Nanobody edits at the surface of an archaeal DUF371 protein

The target is an archaeal protein containing a DUF371 domain. The site combines nonpolar side chains from strands (I76, V78, F80) and helices (I148, F152, L155), bordered by a loop bearing P73 and N74 and by the charged D120, E122 and R144. All structures and binding effects described here are computed, and none is an experimental measurement.

Target sequence: MAVDIVTARGHPNIKATHKSTLEITTEGHLTPKGDCIIAVNADKALADLHPALKEYIRRGYPLAIAIMVKDDPNSIDVFFAKGHRSLQLSDKKSIVVRKSNYINARTLAIKATKAAKDIDRELVEKMKDPSTVVKIIIASAPTRLETIQILFEHLQKQSL

Starting nanobody: QVQLAESGGGLVQAGGSLRLSCAASGRPFRPISMGWFRQAPGKERDFVAGINEVMGRPYYADSVKGRFTITRDNYKNTLYLQMDSLKPEDTAVYYCKGLFLDLLGLEFDTVWGQGTLVTVSS

This is the structural model for those sequences.
């Protein structure tokens, strides 16, 4: 059972328009050119993720990823991705999800079913406010169904 | 694919009430989040009320708190919006929106209804 939660914040320059990638960053600075970013000031980068989660991702297991704005029950989006044995999961600044197969030190997962452009636009509008708090729940398990079960158990805990 | 169908809109005098319904149908699905939005003439679409199936409690825009009540019948897969003490500024097209897990494809889908008009006269 492998799950971790990243807490991050909004920023006025979040556009989330990139067609093939989605990024969460620990950094607080963002220009309009950063069009893959959906959240800033994250409390964790790839290097900081729980070791059990990293092990599952490196086994090539599926991931389910939820993005939920704290205290706003309609501001949630969910998607799938896949792990890969070549993922380093070592970057100290960022977490990047890719629709493609491209792997570098920043890559969390590949073959994602959503990128920044695909995230619910009402959620993205809330992310333009720097006071917005977002929870990103990352679950991995041997099957997609198991990832969904783990994800929803932890989503409920985050709303308490 | 999941489909949403709104009903219950109409013309009502200020102070009156309406109940909107949003029926979800289609392939086997699990609702994750459902809610109501509205769009007044010449304005952007605004959030009204929602239910997150994970949290299980309703959430309301400040402008409707105490006047509107959102409920969900999980057995019938129908979302309701009871609108009481209606005001002319509540005049809008009301839309149902949902995030669903499609149980056959194991995919997450966002779906909007077609809208139902509510007109509140003074």
């Amino acid at each position: 059972m492998a799950v971790d939660i990243v807490t991050a914040r909004g920023h006025p320059n979040i556009k989330a328009t990139h067609k093939s990638t989605l990024e969460i960053t620990t950094e607080g600075h963002l220009t309009p050119k950063g069009d893959c970013i959906i959240a800033v000031n994250a409390d964790k980068a790839l290097a900081d993720l729980h070791p059990a989660l990293k092990e599952y991702i490196r086994r090539g297991y599926p991931l389910a990823i939820a993005i939920m704005v704290k205290d706003d029950p309609n501001s949630i989006d969910v998607f799938f991705a896949k792990g890969h044995r070549s993922l380093q999961l070592s970057d100290k600044k960022s977490i990047v999800v890719r629709k493609s197969n491209y792997i570098n030190a920043r890559t969390l997962a590949i073959k994602a079913t959503k990128a920044a452009k695909d995230i619910d636009r009402e959620l993205v509008e809330k992310m333009k406010d720097p006071s917005t708090v977002v929870k990103i729940i990352i679950a991995s398990a041997p099957t997609r169904l198991e990832t969904i079960q783990i994800l929803f158990e932890h989503l409920q805990k985050q709303s308490l | 694919q999941v489909q949403l169908a709104e009903s219950g809109g109409g013309l009502v005098q200020a102070g009156g009430s309406l109940r909107l319904s949003c029926a979800a149908s289609g392939r086997p699905f699990r609702p994750i989040s459902m809610g109501w939005f509205r769009q007044a003439p010449g304005k952007e679409r605004d959030f009204v009320a929602g239910i997150n199936e994970v949290m299980g409690r309703p959430y309301y825009a400040d402008s409707v708190k105490g006047r509107f009540t959102i409920t969900r019948d999980n057995y019938k897969n129908t979302l309701y919006l009871q609108m009481d003490s209606l005001k002319p500024e509540d005049t809008a097209v009301y839309y149902c929106k949902g995030l669903f897990l499609d149980l056959l494809g194991l995919e997450f889908d966002t779906v909007w209804g077609q809208g139902t008009l509510v007109t509140v006269s003074s």

Numbering is sequential along each chain and follows no antibody scheme. At the start, the nanobody's CDR1 touches target N74 and F152, CDR2 lies against P73, L155, Q156 and S159, and CDR3 covers the nonpolar strand residues and I148. Binder R45 and K97 form salt bridges with target E122 and D120, respectively. Each variant is built on the best design so far, called the working design, and compared with it. Edits always name binder residues.

Applied to the starting nanobody, I32V is predicted to favor binding. This CDR1 side chain loses a methyl group and changes partners, from target F152 to I76, while binder M55 gains contact with target M68. Valine keeps the branched, nonpolar character of isoleucine, and its smaller size may let the loop settle closer to the strand. I32V enters the working design.

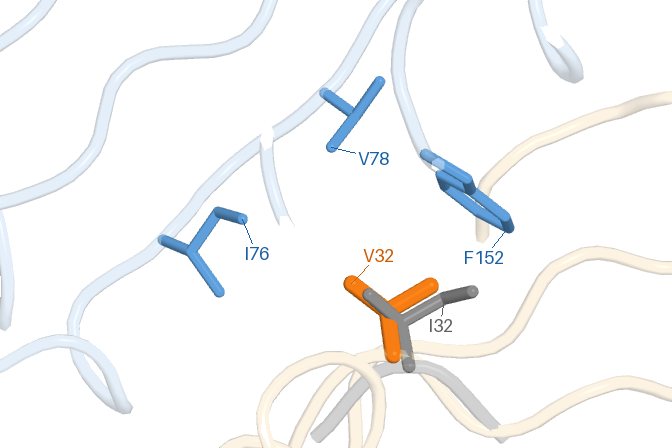
I32V is shown near target I76, V78 and F152, with the old side chain in gray, the new one in orange and target residues in blue. Only one of the repeated predictions is pictured each time, with dashes for its possible hydrogen bonds; the text goes by what most predictions agree on, which may be fewer bonds.

When G35L is modeled, the complex is strongly destabilized. The CDR1 glycine has no steady target contact, whereas leucine rests against N74. Binder V32 and L106 gain contacts with target F152 and R144, but binder I51 loses its backbone hydrogen bond to N74, and M55 and L99 leave target M68 and D77. The added bulk may fit poorly with this set of neighbors, though the contacts do not explain so large a loss. The edit is set aside.

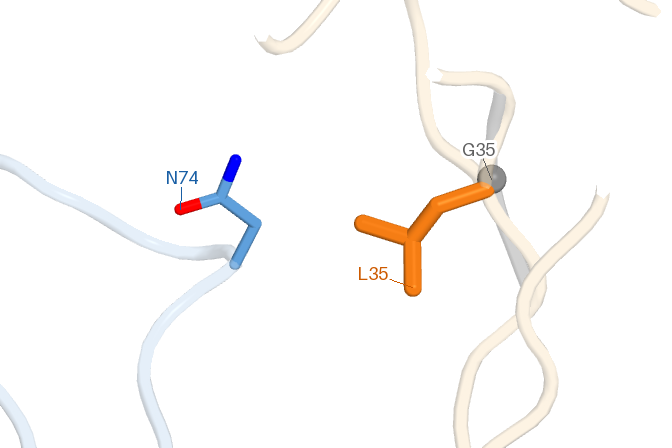
G35L is shown beside target N74, with the old binder laid onto the new pose.

S33N/G105T is worth a look, because it improves predicted binding. In CDR1, S33 only grazes target N74 and I76 in the working design, while asparagine hydrogen-bonds to the N74 backbone and lies against I76. In CDR3, T105 brushes target R144 where glycine had no steady contact. Binder L106 also settles against R144, and L99 leaves I76. The longer reach of the asparagine amide plausibly suits the target loop, but neither edit is tested alone. Both are carried forward.

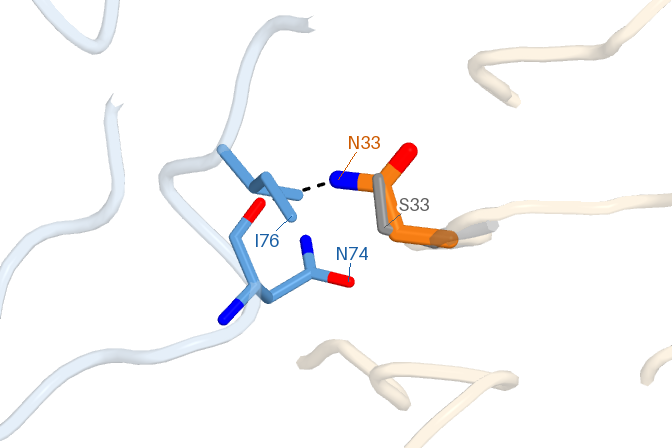
S33N is shown with target N74 and I76.

Against the working design, G35L/M55I likely ties on binding. L35 again meets target N74, and binder I51 again loses its backbone bond there. In CDR2, isoleucine keeps methionine's contacts with P73 and S159 but not M68. Binder L106 gains target L145, and N33 leaves I76. The earlier penalty of G35L is absent, suggesting that its effect depends on M55I, S33N or G105T. The pair is not adopted.

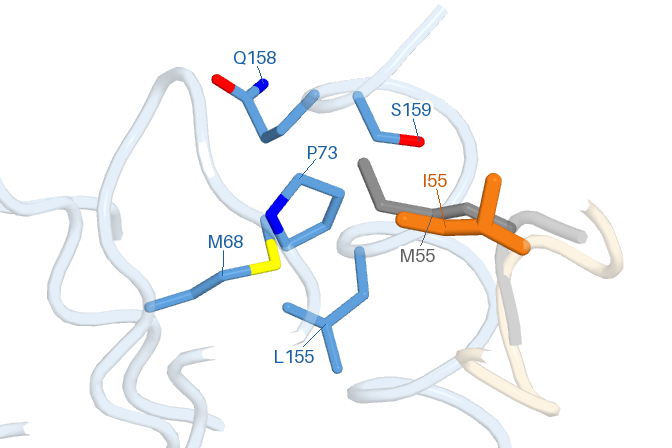
M55I is shown among target M68, P73, L155, Q158 and S159.

Applied to the working design, N52S/L106I/F108I strongly disfavors binding in the model. In CDR2, serine still touches target P73 but lacks asparagine's hydrogen bond to its backbone. In CDR3, I106 keeps both the packing and the backbone bond to R144 and adds L145. F108 spans target V78, F80, I148 and F152, whereas isoleucine reaches only the strand residues V78 and F80. Binder V32 also leaves I76. Losing the aromatic link between strand and helix is a plausible cause, as is the missing hydrogen bond, and this variant cannot separate them. It is dropped.

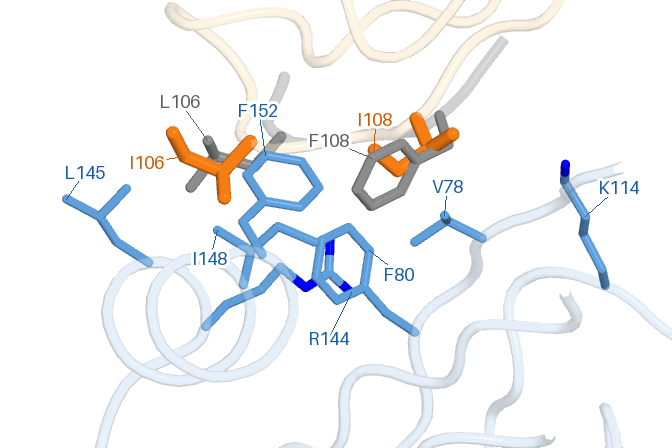
F108I and L106I are shown with target V78, F80, K114, R144, L145, I148 and F152.

When L106G/T110L is modeled, the complex is destabilized. Both edits lie in CDR3. Glycine keeps the backbone bond to target R144 but has no side chain to lay against it. L110 presses on D120, which threonine only skims. Binder F47 gains N74, but V32 leaves I76, L101 leaves I148, and K97 loses a salt bridge to E122. Glycine may loosen the loop, and leucine is a poor partner for a carboxylate, so either could contribute. Neither is kept.

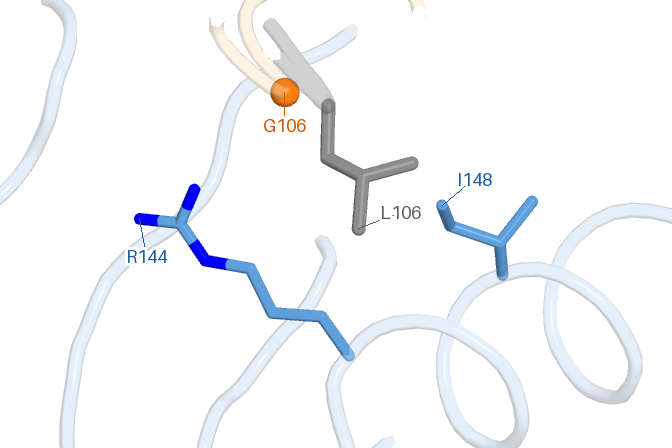
L106G is shown near target R144 and I148.

G35L/M55I/P58I merits attention, because it improves predicted binding. L35 rests on target N74, and I55 exchanges methionine's M68 contact for L155 while keeping P73 and S159. Position 58 in CDR2 has no steady target contact as either residue. Binder N33 leaves I76 and I51 loses its backbone bond to N74, but the backbones of G50 and N52 now bond to N74, and R45 regains its salt bridge with E122.

Only P58I separates this variant from the pair that tied, so it makes the difference in this background. Proline restricts the backbone, and replacing it may let CDR2 fit better around the target loop. All three edits join the working design.

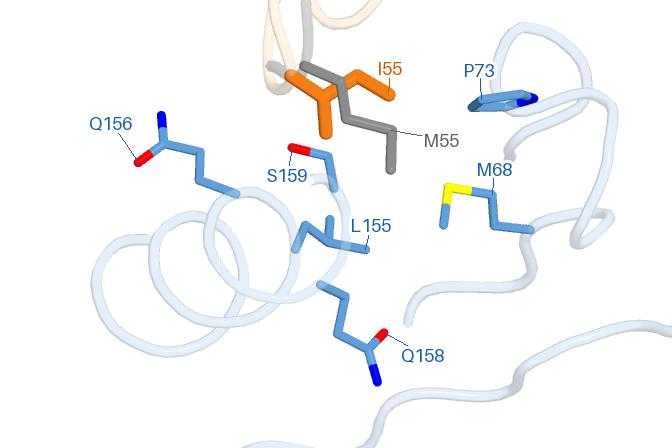
M55I is shown with target M68, P73, L155, Q156, Q158 and S159.

Against this new working design, M34Q likely ties on binding. Neither side chain at this CDR1 position has a steady target contact, although neighboring N33 regains target I76. The added polarity appears to matter little to the interface, and M34 stays.

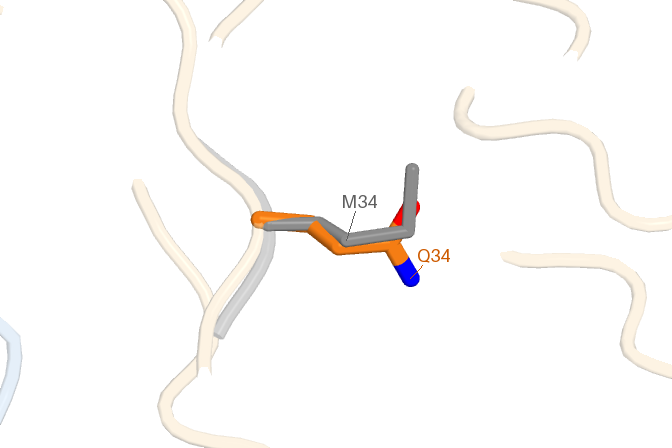
M34Q is shown with no target residue close enough to draw.

Applied to the working design, E53D/R57K/D109T is predicted to be binding-neutral. Positions 53 in CDR2 and 109 in CDR3 have no steady target contact before or after, and lysine loses the faint touch that R57 in CDR2 makes on target S159. The backbone bonds from binder G50 and N52 to N74 disappear, as does the L99 contact with V78. The tie cautions against crediting those bonds alone for the earlier gain. The edits are not retained.

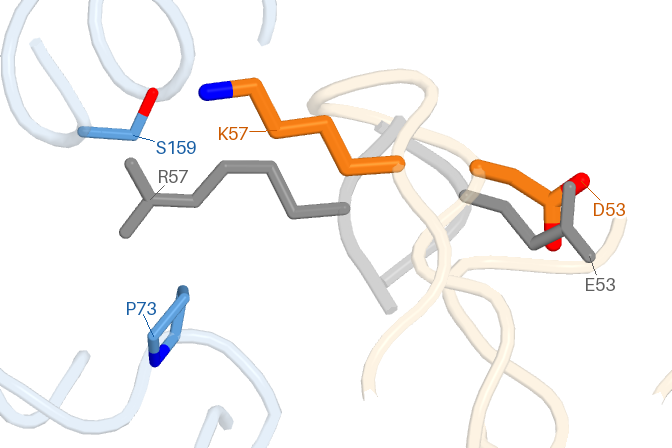
R57K and E53D are shown near target P73 and S159.

When R30F is modeled, the stability of the complex is essentially unaffected. Arginine and phenylalanine at this CDR1 position both lie against target F152, while the R45 salt bridge to E122 and the G50 bond to N74 are lost. Arginine's long chain and flat end may already cover the ring about as well as another ring can. R30 remains.

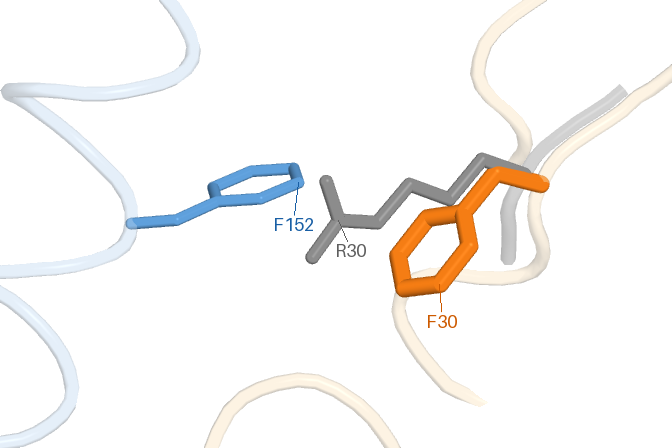
R30F is shown against target F152.

P28T/R57K is instructive, because it hardly moves predicted binding. Position 28 in CDR1 stays clear of the target, and K57 hydrogen-bonds to the backbone of S159, which arginine only grazes. A bond made by a flexible side chain at the edge of a site may offer little over bonding to water. The working design is unchanged.

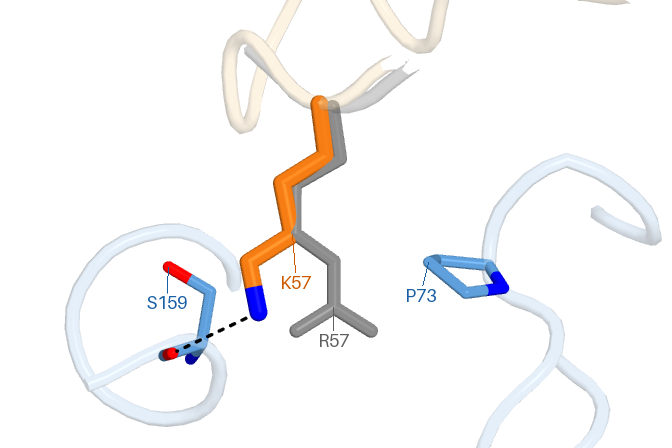
R57K is shown with target P73 and S159.

Against the working design, Y59V likely ties on binding. The CDR2 tyrosine lies across target P73 and N74, whereas valine only brushes N74, and binder I51 recovers its backbone bond to N74. That bond may offset the lost packing, or the ring may contribute little. Y59 is kept.

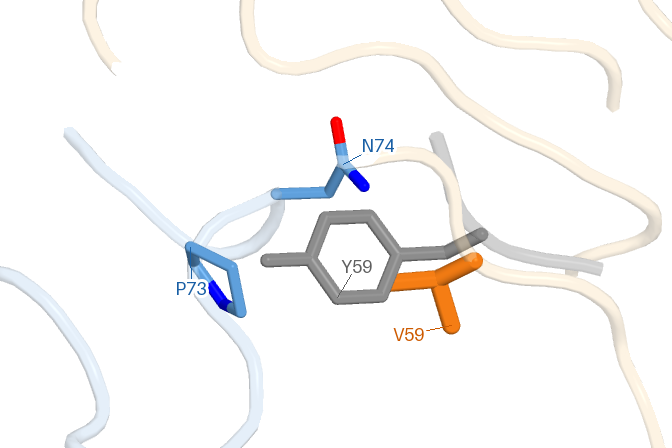
Y59V is shown beside target P73 and N74.

Applied to the working design, M34Q/R57K/D109T is neutral for computed binding. Positions 34 and 109 remain without steady target contacts, K57 bonds to the S159 backbone, and binder N33 regains I76. Each edit has appeared in a tie, and combining them reveals no hidden benefit, so none is adopted.

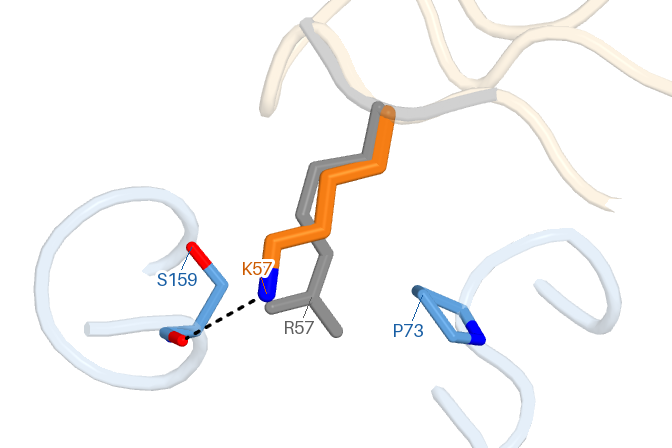
R57K, from M34Q/R57K/D109T, is shown near target P73 and S159.

When P28T/M34Q is modeled, the complex is about as stable as before. Neither CDR1 position engages the target with its old or new side chain, and binder G50 loses its bond to N74. Replacing a proline is evidently no general recipe for improvement, and the pair is left out.

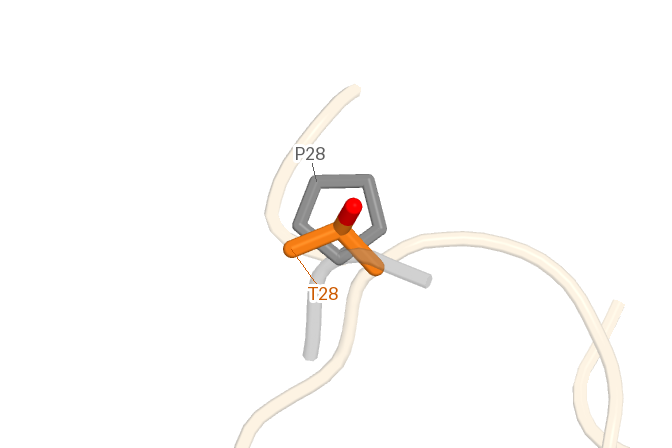
P28T is shown with no target residue near enough to include.

P28T/E53D/R57K is worth examining, because it leaves predicted binding about level. Positions 28 and 53 stay out of contact, and K57 loses arginine's light touch on target S159. The G50 and N52 backbone bonds to N74 and the L99 contact with V78 go, while the N52 side chain bonds to N74. This part of the interface seems to tolerate several bonding arrangements. The edits are not carried forward.

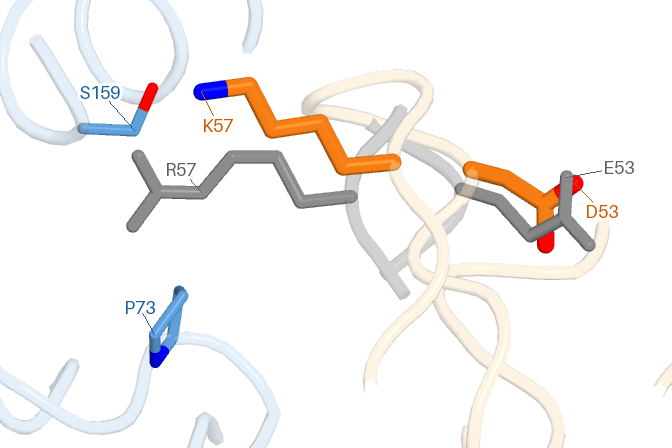
R57K and E53D, from P28T/E53D/R57K, are shown with target P73 and S159.

Against the working design, L106I likely ties on binding. Isoleucine preserves leucine's packing and backbone bond with target R144 and adds F80 and L145, while binder E107 forms a salt bridge with R144. The extra contacts bring no clear gain, so L106 stays. The result also points to N52S, F108I or both as the source of the earlier large loss, although the background has since changed.

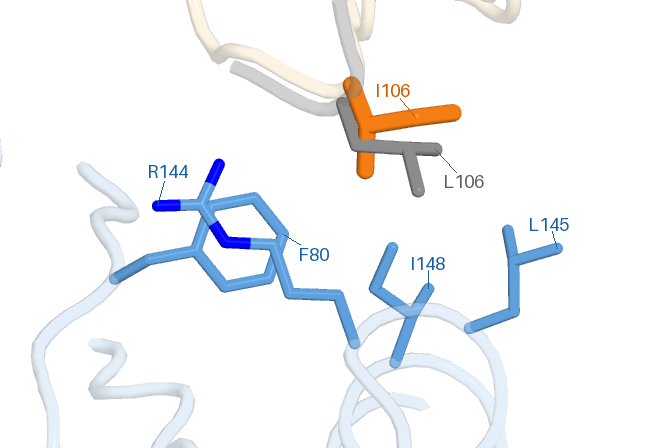
L106I is shown among target F80, R144, L145 and I148.

Applied to the working design, P31R/R57K is expected to be binding-neutral. Like the proline it replaces in CDR1, R31 finds no steady partner on the target. K57 again bonds to the S159 backbone, and binder L99 leaves V78. An added charge with nothing to pair with probably offers little, and neither edit is kept.

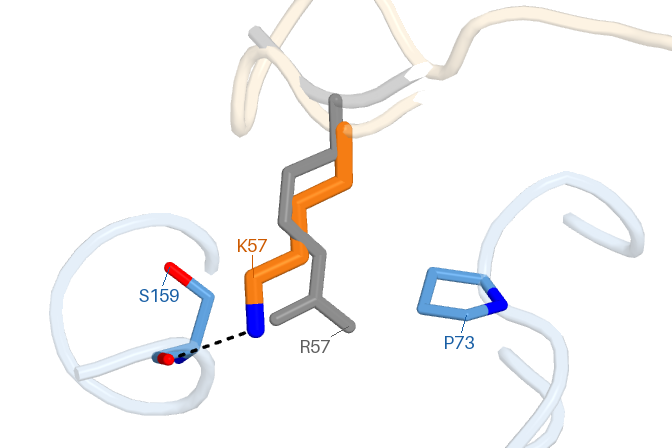
R57K, from P31R/R57K, is shown alongside target P73 and S159.

When P28T/P31R/D109T is modeled, the complex is neither clearly stabilized nor destabilized. None of these positions has a steady target contact before or after. Binder G50 loses its bond to N74 and L99 leaves V78, changes seen in other ties. The working design stands.

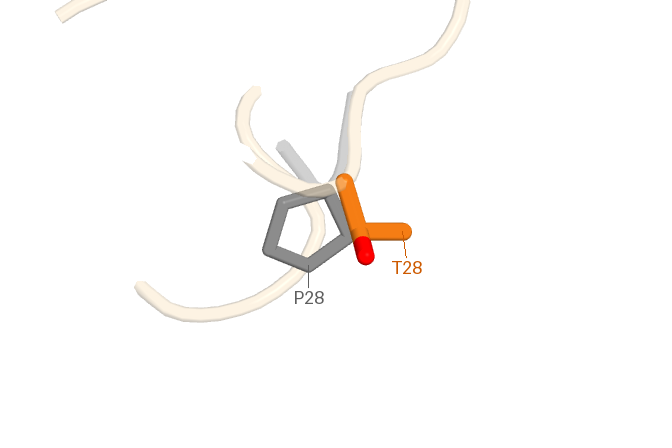
P28T, from P28T/P31R/D109T, is shown with no target residue within drawing range.

The best design overall carries I32V/S33N/G35L/M55I/P58I/G105T. It is predicted to bind far better than the starting nanobody, and its interface is modeled with confidence.

Final nanobody: QVQLAESGGGLVQAGGSLRLSCAASGRPFRPVNMLWFRQAPGKERDFVAGINEVIGRIYYADSVKGRFTITRDNYKNTLYLQMDSLKPEDTAVYYCKGLFLDLLTLEFDTVWGQGTLVTVSS

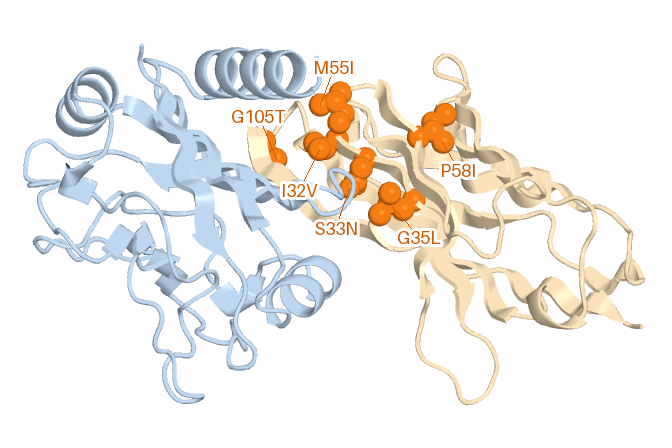
The final complex is shown with the target in pale blue, the binder in pale orange and the side chains that differ from the start as orange spheres.

For this target, the predictions favor nonpolar coverage of the strands and adjoining helix. Binder F108 spans V78, F80, I148 and F152, supported by L99 and L101, while a compact valine at 32 meets I76 and V54 and I55 meet L155. At the target's P73 and N74 loop, the favored design uses asparagines at 33 and 52 to reach the backbone. Leucine at 35 is favored only in context, alongside I55 and an isoleucine replacing P58. Leucine or isoleucine at 106 suits target R144, and the basic R45 and K97, though never varied, pair with the acidic patch of D120 and E122.

The predictions argue against introducing G35L without supporting edits, shrinking N52 and F108 together, and combining glycine at 106 with leucine at 110. The edits tried at 28, 30, 31, 34, 53, 57, 59 and 109 offer little predicted benefit, even when they add a contact.